Substitutions in a minibinder against a Nocardioides single-stranded DNA-binding protein

A tryptophan on a strand of the target, the single-stranded DNA-binding protein of Nocardioides, was the most distinctive residue of the site studied here. The starting design, a minibinder of 78 residues, met it with two of its own strands. All structures and changes in binding described below came from a computational assessment of predicted interfaces, and none was measured.

Target sequence: MHDTVITLRGRLGGDVTVRAAGEAQVATFRVACTPRRYHRRTDSWVDGDTQWYSVNAWRALGDNCARSLRRGDPVVVHGRLEIRTWTNQAGEEVTSLEVEATAVGHDLGRGTTRFARTPRAADTAALEPAELAADDRAGEETPARDRSPAA

Starting design: GVAVDIQRKGPNTYTVYAIDMDDDDPGNALRVTVEVSGPPKAQERQAFRKAYDILRAKGHDKLAEAVRAFAREKLARQ

The two are predicted to dock like this:
């Protein structure tokens, strides 16, 4: 195995975008990482340059990211790093840092979260449109509807 | 500080990202997608300017100024 594996901590730069890629789904989002460096002379920590990563998350991981992550969220991403170089429309070389994620989570050093399990296909199928329409009051007491007139 | 990035999303479409890395308020982590025109070398400058104007108009002055500062640095290196 010759893959470069990376774990990074950062913040989401925008909401997760989901798109189809063949018969699979992929979620894509940007993560900003600003390393801190200790300066012995001033006995203080200072920010280094910000590094931006493009993260791809496939299938169920991607779906869970899209439902769980919002822009600005603090995250931990683990996956395979790929560095790509390409030429833009202006003829300049551009280097991008891409991570094919295998694990993504909220960084609980920066806050809390509520966990919910991944929906199964059976659970999704049980929420057919007809059922949802019939149960539009689920979990709420519908006070009297009424057409009756309080008249 | 504020982390800024720009990404080309299509032939004439750019997204500018701005995050206040010291403030966990979601309102201080924004992305702005803009349409631009003209030759490719001029499009980034337009995108930064339009993103700046939108952020200022929405009251996000700190993020807007960070976008302007980032743009000056990035475009000066070209």
């Amino acid at each position: 195995m010759h893959d470069t594996v990376i774990t990074l901590r950062g913040r989401l730069g925008g909401d997760v975008t989901v798109r189809a890629a063949g018969e699979a789904q992929v979620a894509t989002f940007r993560v900003a990482c600003t390393p801190r460096r200790y300066h012995r002379r001033t006995d203080s920590w200072v920010d280094g340059d910000t590094q931006w990563y493009s993260v791809n998350a496939w299938r169920a991981l991607g779906d869970n990211c899209a439902r769980s992550l919002r822009r600005g969220d603090p995250v931990v991403v683990h996956g395979r790093l790929e560095i790509r170089t390409w030429t833009n429309q202006a003829g300049e070389e551009v280097t991008s840092l891409e991570v094919e994620a295998t694990a993504v989570g909220h960084d609980l050093g920066r806050g809390t979260t509520r966990f919910a399990r991944t929906p199964r296909a059976a659970d999704t199928a049980a929420l057919e449109p007809a059922e949802l329409a019939a149960d539009d009051r689920a979990g709420e007491e519908t006070p009297a509807r009424d057409r009756s007139p309080a008249a | 500080g504020v982390a800024v990035d720009i990404q080309r999303k299509g032939p004439n479409t750019y997204t500018v990202y701005a995050i206040d890395m010291d403030d966990d308020d979601p309102g201080n982590a924004l992305r702005v997608t803009v349409e631009v025109s003209g030759p490719p070398k001029a499009q980034e400058r337009q995108a930064f300017r339009k993103a700046y104007d939108i952020l200022r108009a929405k009251g996000h002055d700190k993020l807007a100024e960070a976008v302007r500062a980032f743009a000056r640095e990035k475009l000066a290196r070209q």

Target Trp52 lay against binder Ala3, Asp5, Tyr17 and Ile19 and shared a backbone hydrogen bond with binder Val4. The site was also rich in arginine: binder Asp5 paired with target Arg30, binder Asp24 paired with target Arg11 and Arg110, and binder Ala29 contacted target Arg71. Each mutant was built on the running best and compared with it.

The substitution p.Arg31Glu, in the binder's third strand, was predicted to boost binding greatly. Arginine had only grazed the target loop from Gly13 to Asp15, whereas glutamate rested against Gly14 and hydrogen-bonded to the backbone of Asp15. A carboxylate is a good acceptor for a backbone amide, which may have outweighed the like charge of Asp15 nearby. This mutant became the running best.

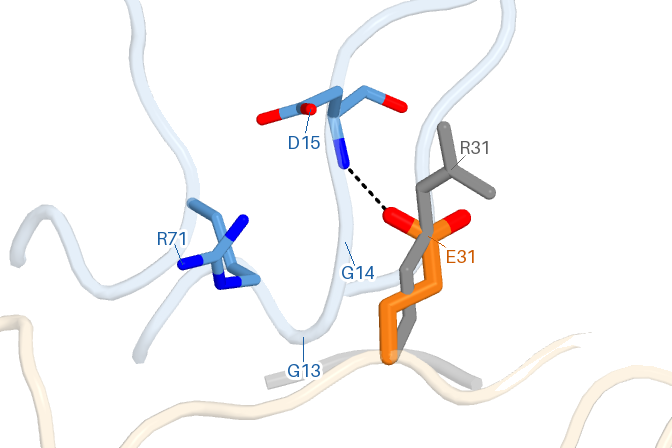
The p.Arg31Glu substitution near target Gly13, Gly14, Asp15 and Arg71, with the old side chain gray, the new one orange and target residues blue. Here and below, any dashes link polar atoms that lie close in one sampled model; a bond that most other predictions lack is treated as absent in the text.

In the second strand, p.Ile19Arg was predicted to be very harmful. Isoleucine had fitted against target Arg11 and Trp52, and the mutant could not be placed on the target with confidence. A long cationic side chain was probably a poor replacement for a compact hydrophobic one beside a target arginine.

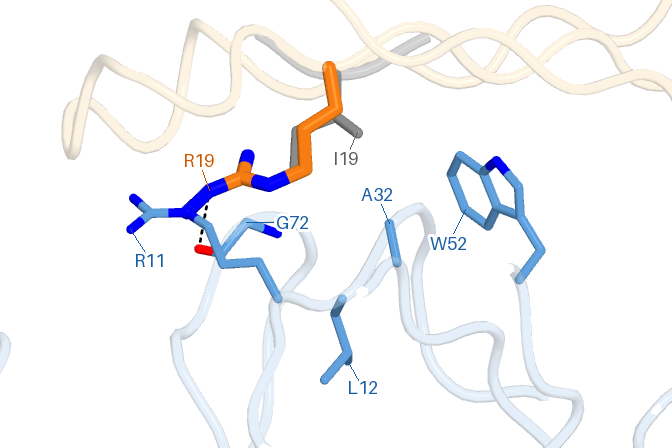
The p.Ile19Arg substitution with target Arg11, Leu12, Ala32, Trp52 and Gly72.

The first-strand substitution p.Asp5Tyr was predicted to diminish binding. Tyrosine kept the contact with target Trp52 and lay against target Arg30, but it offered that arginine a hydrogen bond in place of a salt bridge. The added surface apparently did not make up for the missing charge.

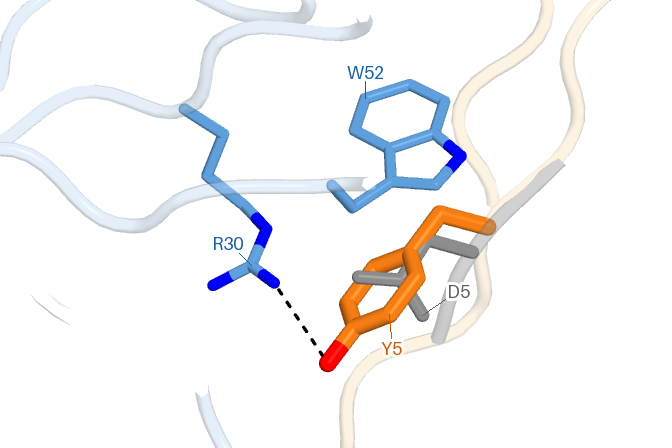
Binder p.Asp5Tyr beside target Arg30 and Trp52.

At the adjacent position, p.Val4Met was predicted to be harmful. Both residues made the same backbone hydrogen bond to target Trp52, so the contacts did not explain the result.

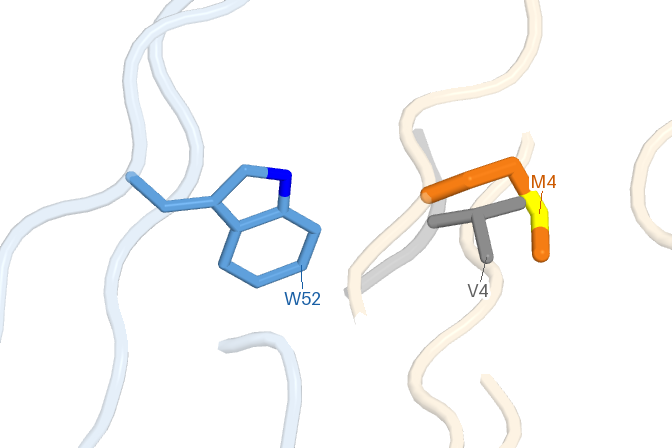
Binder p.Val4Met beside target Trp52.

The mutant p.Asp5Val was predicted to diminish binding sharply. Valine still touched target Trp52 but could not form the salt bridge with target Arg30. Binder Gln7 also lost its contact with that arginine, and binder Glu31 its hydrogen bond to target Asp15, suggesting that the charge pair helped to seat other parts of the sheet.

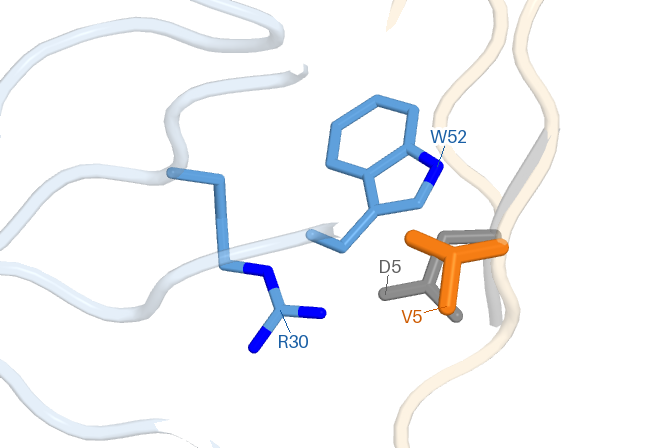
The p.Asp5Val substitution with target Arg30 and Trp52.

In the third strand, p.Glu31Leu was predicted to be harmful. Leucine leaned on target Arg71, giving up the contact with target Gly14 and the hydrogen bond to the Asp15 backbone, and binder Tyr17 lost touch with Gly14 as well. A hydrocarbon side chain cannot accept a hydrogen bond, which probably made it a poorer partner for this loop.

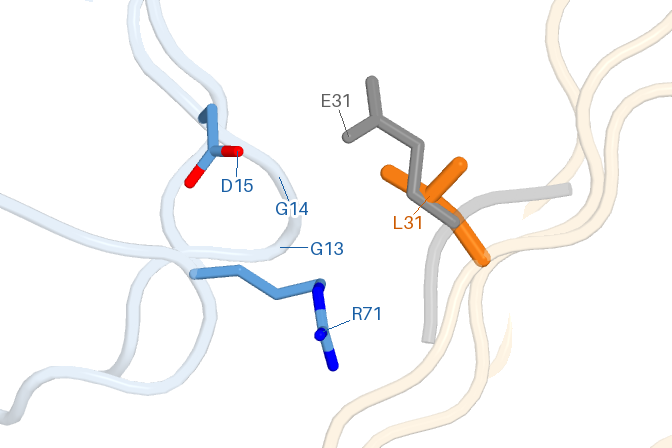
Binder p.Glu31Leu near target Gly13, Gly14, Asp15 and Arg71.

The substitution p.Val4Phe was predicted to diminish binding greatly. The backbone hydrogen bond to target Trp52 persisted, and binder Glu44 no longer lay near the like charge of target Glu92, so the contacts offered no clear cause. Since methionine had also fared poorly, the first strand may have preferred a small, β-branched residue here.

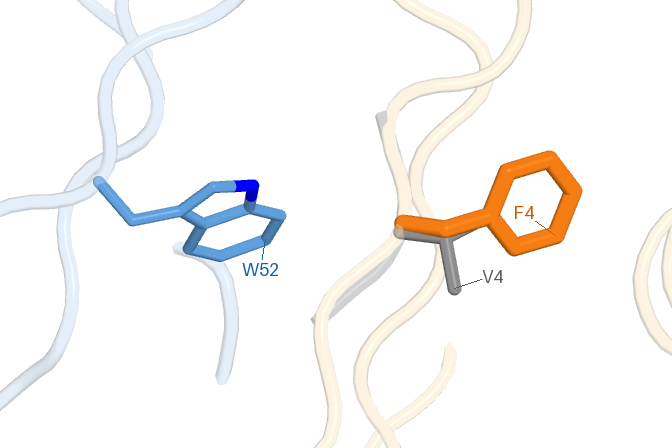
The p.Val4Phe substitution with target Trp52.

In a binder loop, p.Asp24Leu was predicted to be harmless, leaving binding about the same. The salt bridges to target Arg11 and Arg110 gave way to nonpolar contact with both arginines and target Pro74, and binder Met21 gained a backbone hydrogen bond to Arg11. These changes may have offset one another, and the running best kept its aspartate.

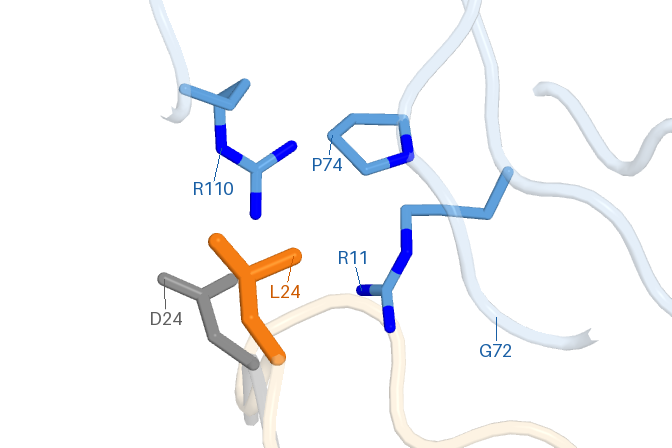
Binder p.Asp24Leu among target Arg11, Gly72, Pro74 and Arg110.

The mutant p.Glu31Asn was predicted to diminish binding. Asparagine made only glancing contact with the target loop and lacked the hydrogen bond to its Asp15, while binder Ala29 no longer rested against target Arg71. Although polar, this shorter, neutral side chain seemed to lack the reach or the charge that the loop required.

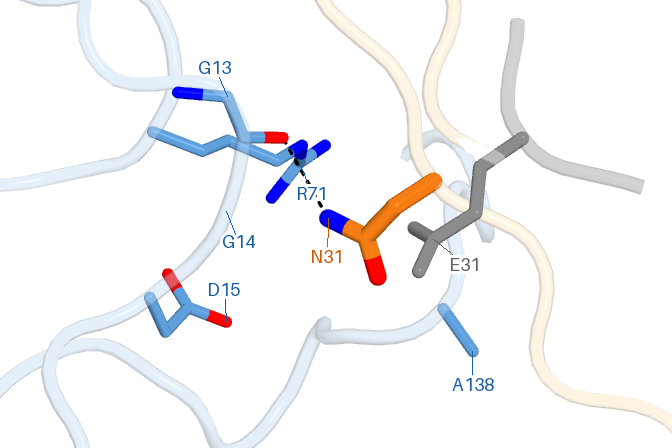
The p.Glu31Asn substitution with target Gly13, Gly14, Asp15 and Arg71.

Nearby in the third strand, p.Ala29Asp was predicted to be very harmful. Alanine had nestled against target Arg71 and made a backbone hydrogen bond to it. Both interactions disappeared, although the new aspartate and binder Glu31 each formed a salt bridge with that arginine. The close backbone approach allowed by a small residue apparently mattered more than charge pairing.

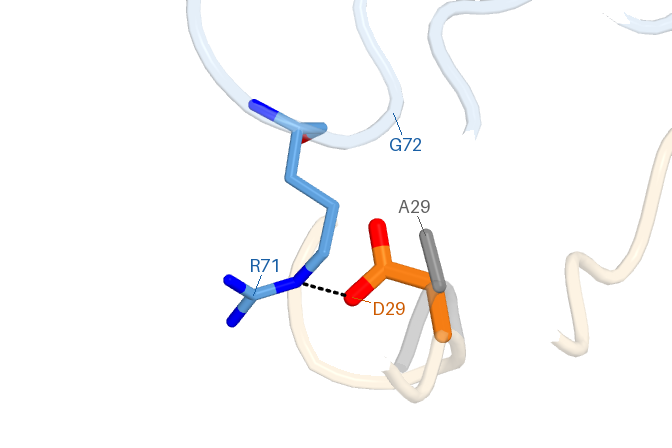
Binder p.Ala29Asp beside target Arg71 and Gly72.

In the same strand, p.Leu30Gln was predicted to be helpful. Leucine and glutamine alike scarcely reached target Gly13 and Arg71, so direct contacts did not account for the gain. Binder Glu44 ceased to lie near target Glu92, but that had also happened in mutants that fared poorly. The running best now carried Gln30 together with Glu31.

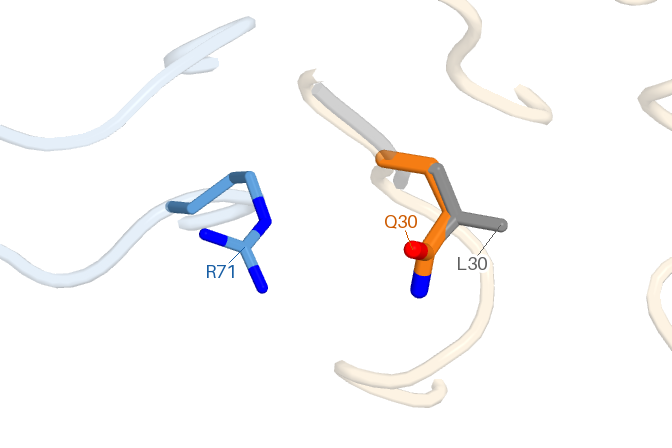
The p.Leu30Gln substitution with target Arg71.

On this background, p.Asp5Trp was predicted to diminish binding severely. The indole lay against target Trp52, but the salt bridge to target Arg30 was gone. New hydrogen bonds from binder Gln7 to that arginine and from binder Gln78 to target Glu92 did not compensate. Of the replacements at position 5, only tyrosine had itself kept a polar link to Arg30, perhaps explaining its smaller penalty.

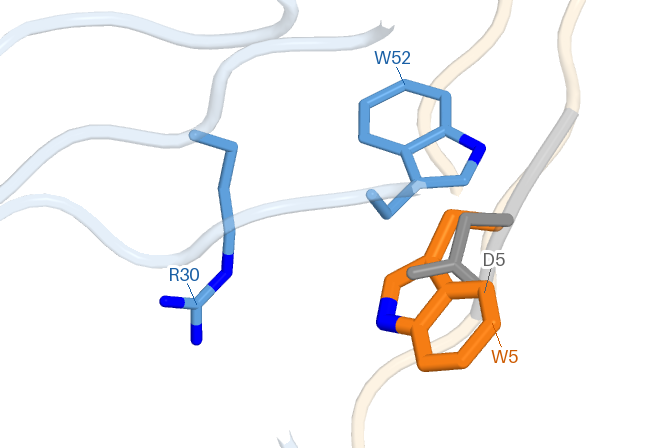
Binder p.Asp5Trp beside target Arg30 and Trp52.

In the binder's helix, p.Pro40Ser was predicted to be harmless but brought no advantage. Proline had rested on target Gln89, whereas serine merely brushed target Ala90. The proline contact therefore seemed to contribute little, and the substitution was not carried forward.

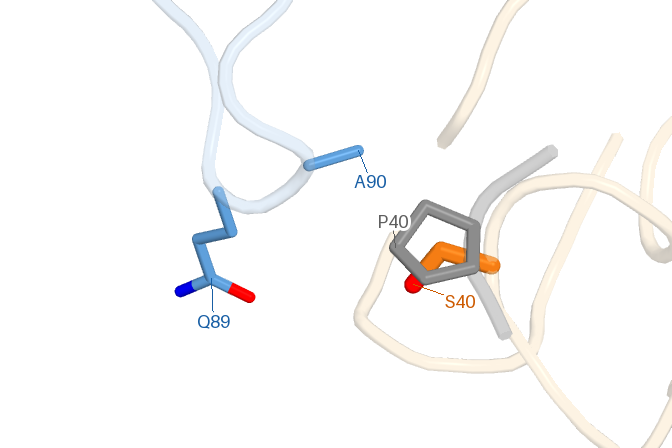
The p.Pro40Ser substitution with target Gln89 and Ala90.

Made again with binder Gln30 present, p.Glu31Leu was predicted to diminish binding. This time leucine maintained contact with target Gly14 as well as touching target Arg71, yet it still could not bond to the backbone of target Asp15. That strengthened the inference that the hydrogen bond, more than simple contact with the loop, favored glutamate.

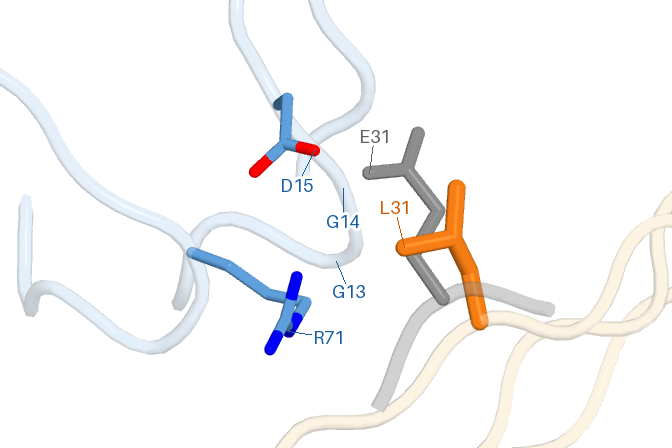
The p.Glu31Leu substitution with target Gly13, Gly14, Asp15 and Arg71.

The loop substitution p.Asp24Gln was predicted to be harmless, with no appreciable change in binding. Glutamine lay against target Arg110 without the salt bridges that aspartate had made to it and to target Arg11. As with leucine, the charge at this position appeared dispensable. The running best was unchanged.

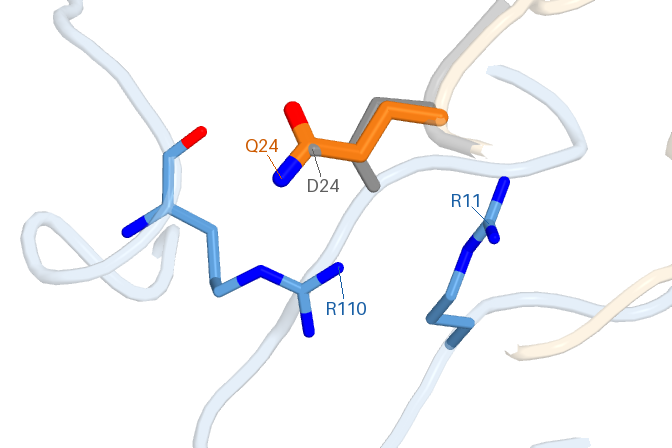
Binder p.Asp24Gln beside target Arg11 and Arg110.

In the first strand, p.Arg8Gln was predicted to boost binding. Arginine had hydrogen-bonded to target Gln89, and glutamine kept such a bond while also settling against that residue. Elsewhere, binder Gln78 gained a hydrogen bond to target Glu92, and binder Glu44 again approached that like charge. The shorter amide may have allowed a closer fit to this part of the target, and the substitution was retained.

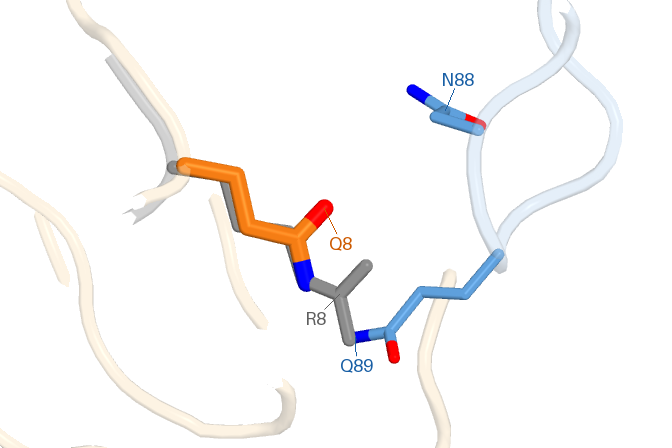
The p.Arg8Gln substitution with target Asn88 and Gln89.

The best design overall thus combined p.Arg8Gln, p.Leu30Gln and p.Arg31Glu. Together they were predicted to boost binding greatly relative to the starting design, and the interface was modelled with confidence.

Final design: GVAVDIQQKGPNTYTVYAIDMDDDDPGNAQEVTVEVSGPPKAQERQAFRKAYDILRAKGHDKLAEAVRAFAREKLARQ

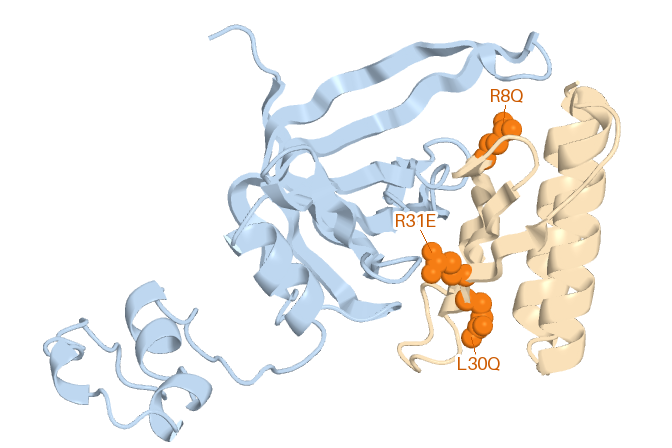
The whole final complex, with the target pale blue, the binder pale orange and the side chains that differ from the start as orange spheres.

Overall, the predictions favored a binder whose strands covered target Trp52 and met the surrounding polar groups precisely. They preferred aspartate at binder position 5 to pair with target Arg30, compact valine at position 4, and hydrophobic isoleucine at position 19 against target Arg11 and Trp52. In the third strand, they favored a small alanine at position 29 for a close approach to target Arg71, and glutamate at position 31 to reach the backbone of target Asp15. Glutamine was preferred at position 8, beside target Gln89, and for unclear reasons at position 30.

Binder positions 24 and 40 tolerated the replacements tried. The predictions argued against bulk at position 4, uncharged residues at position 5, arginine at position 19, and arginine, leucine or asparagine at position 31. They also cautioned against treating every target arginine as a site for an acid, since aspartate appeared important at binder position 5, optional at position 24 and very harmful at position 29.